# Shaping a helical minibinder against a 2'-5' RNA ligase family protein

The surface this binder covers is a patch of β-strands bordered by loops and short helical stretches. It belongs to a 2'-5' RNA ligase family protein from Thermotogae, or possibly one domain of it.

The target sequence: MKALVTLLPDRISEMVHLIWHELERDFNFRSVLVTPYPHFTYCVVEDSTEGLYEKIEATIESVDPFTVRTEYLGVFSGESPVVYIGIARIPELSRFHDALWRRFFGPERDAQDLYGIAHWIPHITLIFGRDLNRENFCPAMERLVFRDFHREFEVNNLAILSGSLEGGIEIEKIFYFRGKHTPDR

The starting binder, with 65 residues in three helices: SDREEKRRLRRALKKLFEKAGMTEEDAEEMEREHGVSDFLDEDNDDATVEQLQRALKGFLARAMR

Predicted starting complex, target first:
Amino acid sequence: MKALVTLLPDRISEMVHLIWHELERDFNFRSVLVTPYPHFTYCVVEDSTEGLYEKIEATIESVDPFTVRTEYLGVFSGESPVVYIGIARIPELSRFHDALWRRFFGPERDAQDLYGIAHWIPHITLIFGRDLNRENFCPAMERLVFRDFHREFEVNNLAILSGSLEGGIEIEKIFYFRGKHTPDR
Amino acid sequence: SDREEKRRLRRALKKLFEKAGMTEEDAEEMEREHGVSDFLDEDNDDATVEQLQRALKGFLARAMR
């Protein structure tokens, strides 16, 4: 499988990396480091998806970079809770997600997939899997809940994360939106 | 072949579990969830390619979320 994501700009990525490493150091939370690239996910597609690159290129060819905001610390509840930084679903972000989703999926999937238009909650994962449990939940939340997570940043890319044959997750390709990005110096 | 594919899938799962810091107890619970005892054992022929693929896909989906 492959995830279609936005990779975070350096300033936000540095903040997320610092939080991840603090949680690893003090709580031994390591599951999130399996995917060591700060991101948020729009959808997941099969490895065998026909025309993946062409569909992405067609979606982004008319898209200018746009600003989004992280707003809160959130929790997806359940047997395996997820702690995350929540992203506001502003109209530009929702329109981009809708356009991307329609390239790969029909309306029948909209309400049945967690990435579907009816369910999608954009977020940056901090803790997931078996790292969080009843003994460490309160200390972990106390560590995080009083921080200021409000940030604004530019979304300028769509990237593919893929599972590697070596047992990891890799950035397969980054597609930049139209318009000027900072060139390498 | 199925045997070569199982070996590749088991290596991938073991690497992901190590990176995640999963204990043996956590790995055993995942084996129970997928209905195959000792599916990461390279000598275990009871696990199918499909079972190992489902376990890998499930883990990757959570990791990419």

Nothing here is tested at the bench, so every structure and every effect is a computed prediction. Each variant is compared with the template, the best design up to that point.

## The binder's flank and C-terminal tail

Are A12G, G21N and E33R together likely to hurt the interaction? Yes, predicted binding declines. The original binder residues only graze the target's Gly167, Arg30 and Arg130, respectively. Glycine may loosen helix 1, and the new arginine may repel target Arg130, but the variant has no reliable pose to check. The starting design remains the template.

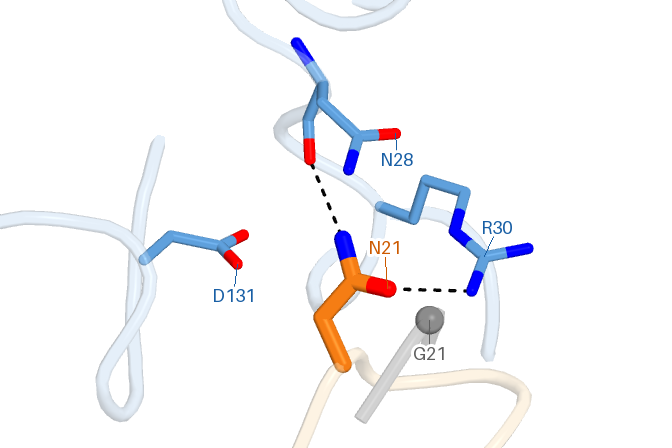
G21N near target Asn28, Arg30 and Asp131, with the old side chain gray, the new one orange and target residues blue. These views use one predicted model apiece and draw its polar contacts as dashes; the description keeps to bonds found in a majority of the models.

Do A61M, M64R and R65L undermine what the template does well? Yes, severely, according to the prediction, and we discard them. In the template, binder Ala61 touches target Met1, Met64 nestles against target Ala3, Ser162 and Ile169, and Arg65 lies on target Phe76. The variant cannot be placed with confidence. Putting a charge in Met64's largely nonpolar surroundings is one plausible cause.

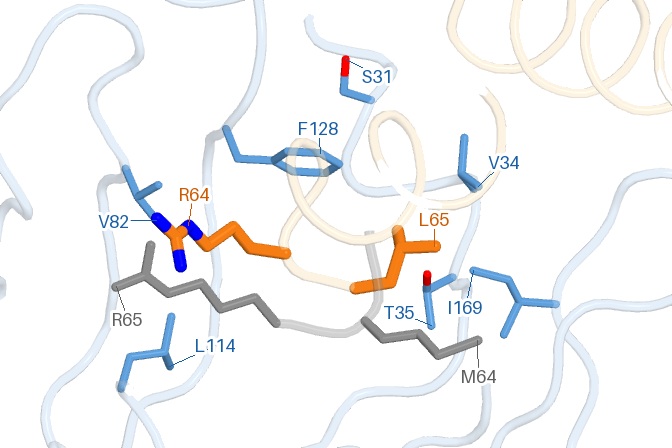
M64R and R65L, laid onto the template's pose, with target residues including Val34, Phe128 and Ile169.

## Helix 1 and the loop around target Gly167

Would passing over E5M, R7A and L16Y mean missing a better binder? Yes, this variant is predicted to bind better, and it becomes the template. Binder positions 5 and 7 make no lasting contact before or after. Leu16 in helix 1 touches only target Gly167, whereas Tyr16 also reaches Val34, Gly168 and Ile169 and hydrogen-bonds to the backbone of Ser164 and Gly168. Glycines leave backbone exposed, which suits a flat ring tipped with a hydroxyl. Tyrosine is thus the likeliest contributor, though it is not tested alone.

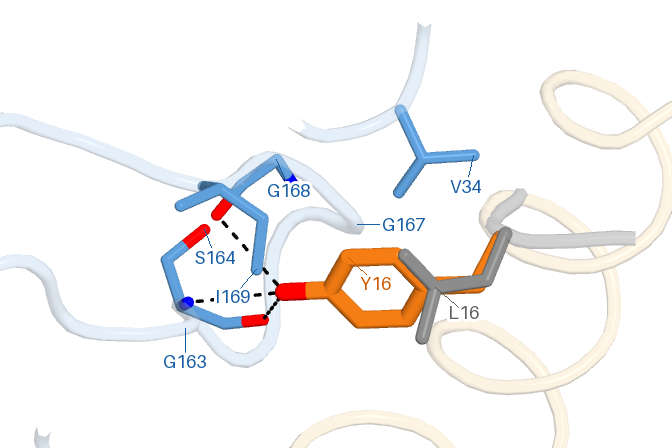
L16Y beside target Val34, Ser164, Gly167, Gly168 and Ile169.

## The tail and the edge near target Phe128

Should we expect E25W, D26E and R65H to hurt? Yes, the computed interaction weakens, so the template stays. Binder position 25 remains out of contact. In helix 2, Asp26 forms a salt bridge with target Arg130, which the longer Glu26 hardly reaches. In the tail, His65 keeps target Phe76 and His123 but loses arginine's contact with Leu114 and its backbone hydrogen bond to Thr41. Either position could be responsible.

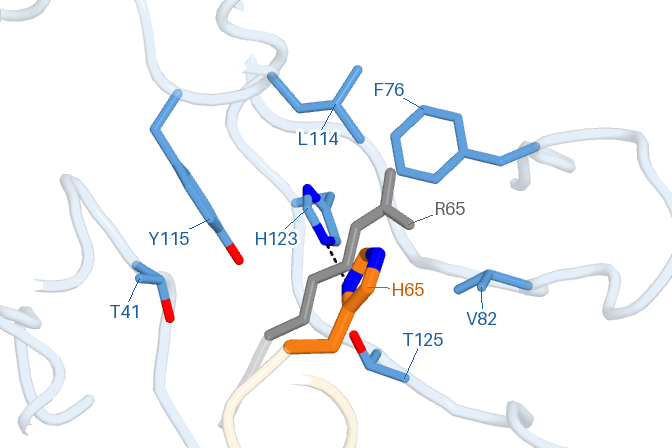
R65H among target residues including Thr41, Phe76, Leu114 and His123.

Does R62Q undermine the template? No, it is predicted to keep pace, and the template is unchanged. Near the end of helix 3, glutamine rests on target Phe128 just as arginine does, suggesting that this contact needs no positive charge.

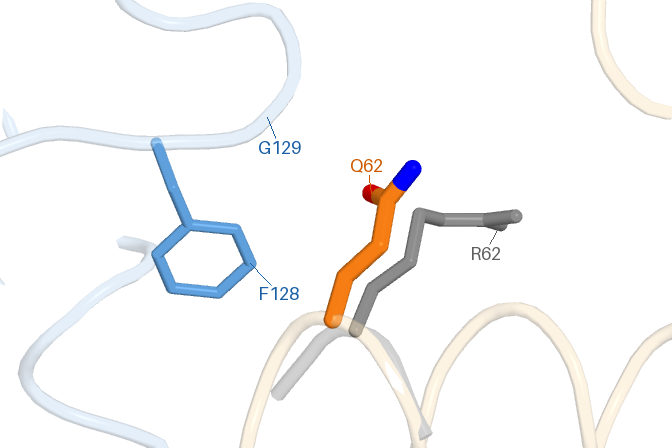
R62Q next to target Phe128 and Gly129.

## Binder position 8 and target Leu165

Would dropping R8Y cost us a better binder? No, modelled binding declines, and we let it go. Both side chains touch target Leu165 from helix 1, but binder Lys15 loses its hydrogen bond to the backbone of target Glu166. Perhaps the broad, rigid ring disturbs the fit against this loop.

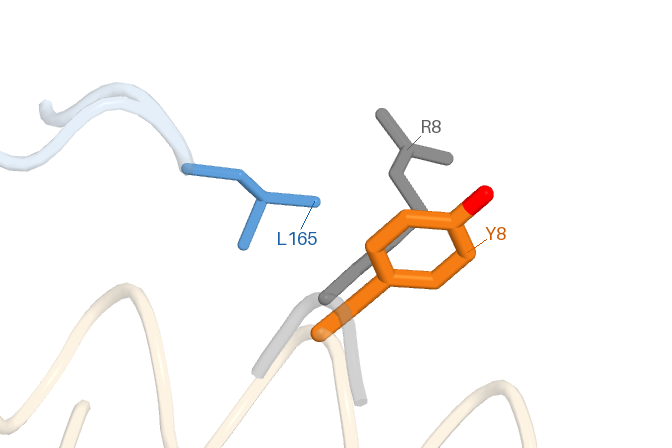
R8Y beside target Leu165.

Is R8I likely to hurt? No, the predicted interaction stays about the same, and the template keeps arginine. Isoleucine preserves the contact with target Leu165 without disturbing others. An aliphatic side chain can apparently stand in for arginine's hydrocarbon stem.

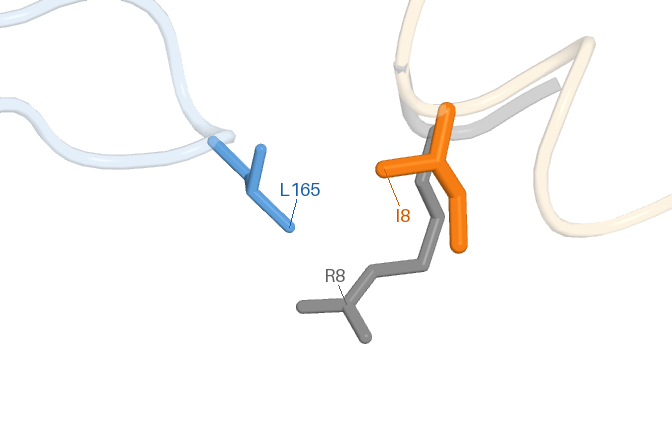
R8I beside target Leu165.

Do R8N, Y16R and M64F undermine the template's strengths? Yes, the prediction is far worse, and this variant is set aside. It replaces the binder's contact with target Leu165, its tyrosine on the Gly167 loop and its methionine against the strands all at once. No dependable pose emerges, so we cannot convict any single mutation.

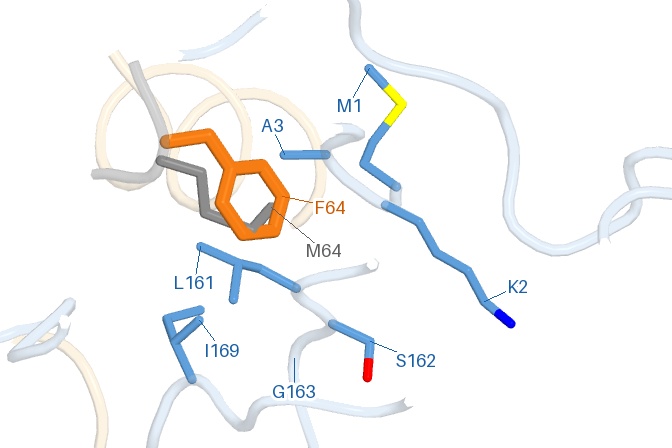
M64F with target residues including Met1, Ala3, Leu161 and Ile169.

## Helix 2 and the end of helix 3

Would leaving out E31G mean overlooking a better binder? Yes, predicted binding improves, and this is our new template. Binder position 31, in helix 2, has no steady contact with the target in either form. Nearby, binder Glu33 gains a salt bridge to target Arg130. Glycine may let the helix adjust, but the contacts offer no firm explanation.

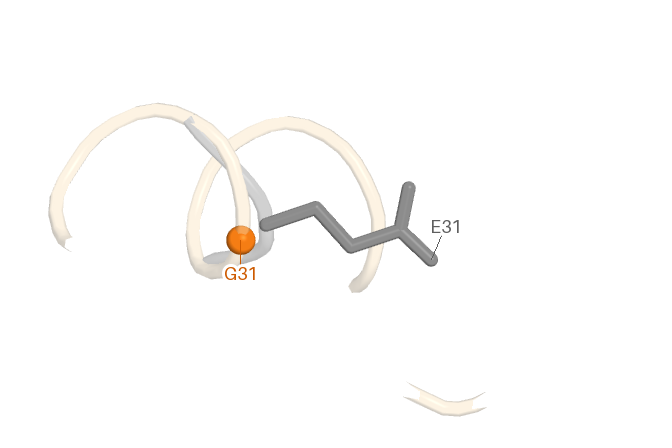
E31G, with no target residue close enough to be drawn.

Are E18V, R62D and R65I likely to do harm? Yes, the modelled interaction suffers, and none is kept. Binder Val18 retains the hydrogen bond to target Arg30, which uses the binder's backbone. Asp62, however, scarcely reaches target Phe128, perhaps because it is too short. Ile65 trades target Phe76 and Thr41 for Phe128 and Thr125, while binder Asp26 and Glu29 slip off target Arg130. The loss may have several sources.

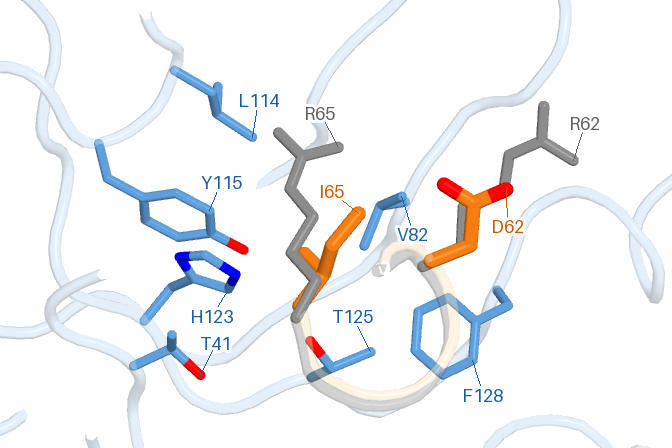
R65I and R62D near target residues including Thr41, Thr125 and Phe128.

Do A55V, R62Q and M64F undermine the template? No, they are predicted to build on it, and all are carried forward. Binder position 55 stays clear of the target, and Gln62 still touches target Phe128. Phe64 keeps methionine's contacts with target Met1, Lys2, Ala3, Leu161 and Ile169 and adds Ser162. Its backbone still bonds to target His39 and Thr41, and binder Arg65 gains backbone bonds to target His123 and Thr125.

Since R62Q alone is neutral, a ring that fills the pocket better is an appealing explanation, though Val55 may contribute. The earlier collapse with M64F then points toward its companions, R8N and Y16R.

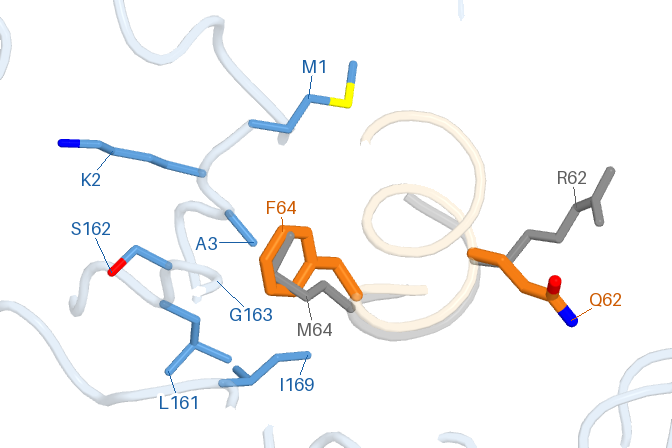
M64F and R62Q, with target residues including Met1, Ala3, Leu161, Ser162 and Ile169.

Would we miss a better binder by skipping R8N, Y16A and F64A? No, predicted binding falls sharply, and the template stands. Binder Asn8 loses arginine's contact with target Leu165 and its salt bridge to Glu166. Ala16 touches only target Gly167, giving up tyrosine's bonds to Ser164 and Gly168. Ala64 keeps its backbone hydrogen bonds but none of the ring's packing. Backbone bonds alone seem unable to make up for these combined losses.

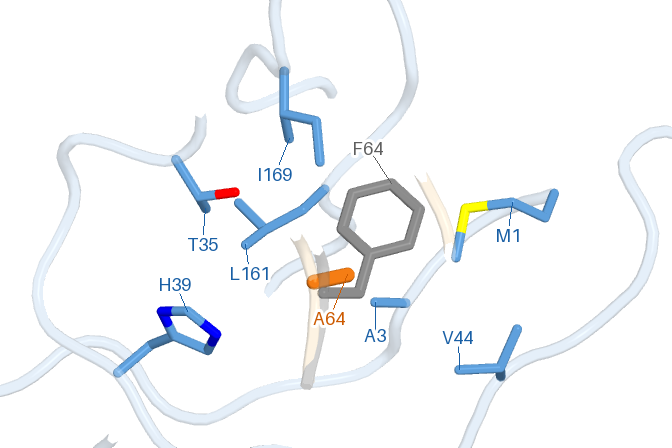
F64A with target residues including Met1, Ala3, His39, Leu161 and Ile169.

## The rim and the C-terminus

Are E42P, Q53R and A61K likely to weaken the interaction? No, the prediction hardly moves, and we keep the template. Binder positions 42 and 53 stay out of contact. In helix 3, Lys61 gives up alanine's contact with target Met1, and Gln62 leaves target Phe128, so both contacts look dispensable in this setting.

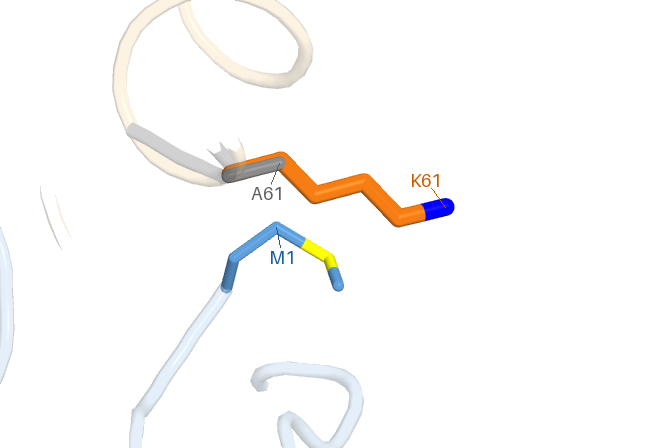
A61K near target Met1.

Do K6I, E18D and D26Q undermine anything? No, computed binding holds level, and the template is retained. Binder position 6 makes no steady contact, and Asp18 preserves the backbone bond to target Arg30. Gln26 lies against target Arg130 as aspartate does and adds a hydrogen bond to its backbone, so a negative charge appears optional here.

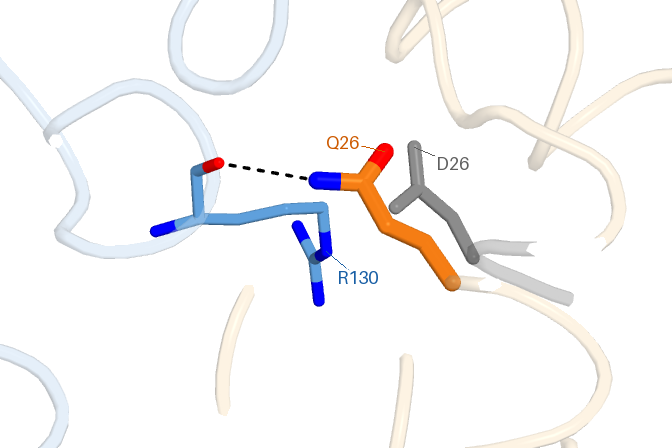
D26Q beside target Arg130.

Would discarding L56F, A63G and R65Y mean losing a better binder? No, the variant is predicted to bind far worse, and it is dropped. Yet binder Phe56 meets target Leu165 more fully than leucine does, and Gly63 keeps the backbone bond to target Thr35. Tyr65 retains arginine's contacts and adds packing against target Leu114, Tyr115 and His123. These contacts do not explain the decline. Glycine might fray helix 3, or the rings might strain the fit.

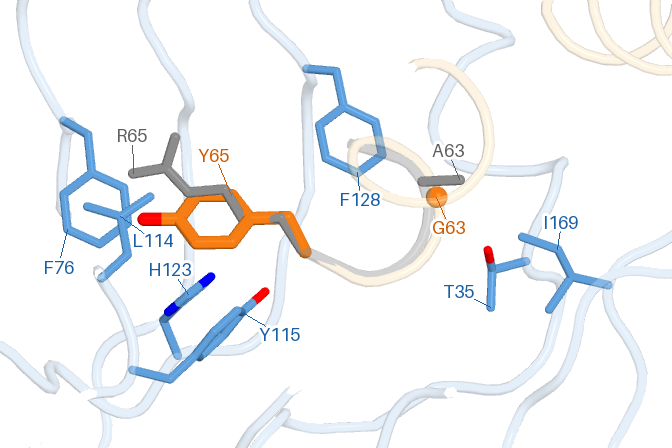
R65Y and A63G with target residues including Thr35, Phe76, Tyr115, His123 and Phe128.

## What this surface wants

The best design overall carries E5M, R7A, L16Y, E31G, A55V, R62Q and M64F. It has a confidently modelled interface and is predicted to bind far better than the starting design.

Its sequence: SDREMKARLRRALKKYFEKAGMTEEDAEEMGREHGVSDFLDEDNDDATVEQLQRVLKGFLAQAFR

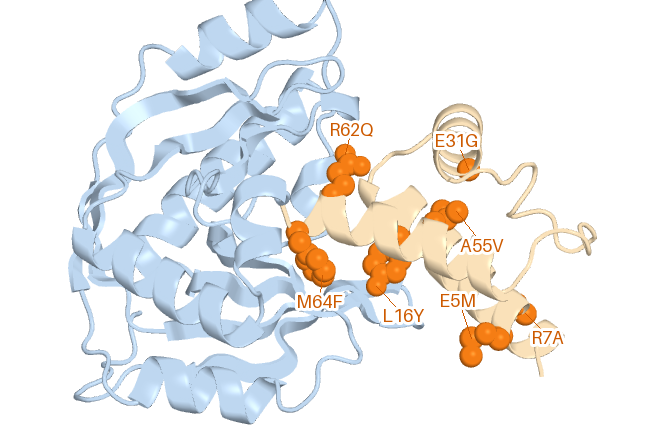
The final complex, with the target pale blue, the binder pale orange and side chains that differ from the start as orange spheres.

The predictions favor a large hydrophobic residue at binder position 64, phenylalanine in the best design, against target Met1, Ala3, Leu161 and Ile169. They favor tyrosine at 16, bonding to the backbone of the target's glycine-rich loop. They also favor keeping arginine at 65, where the binder's backbone bonds to target His123 and Thr125. Every variant replacing it fares worse, although always with other mutations present.

Around these anchors, binder position 8 accepts arginine or isoleucine against target Leu165, and 62 accepts arginine or glutamine against target Phe128. Position 26 takes aspartate or glutamine beside target Arg130, and glycine at 31 helps, apparently indirectly.

The predictions argue against tyrosine at binder position 8 and, from combined mutations only, against arginine or alanine at 16 and 64. They also caution against judging a design by added contacts alone.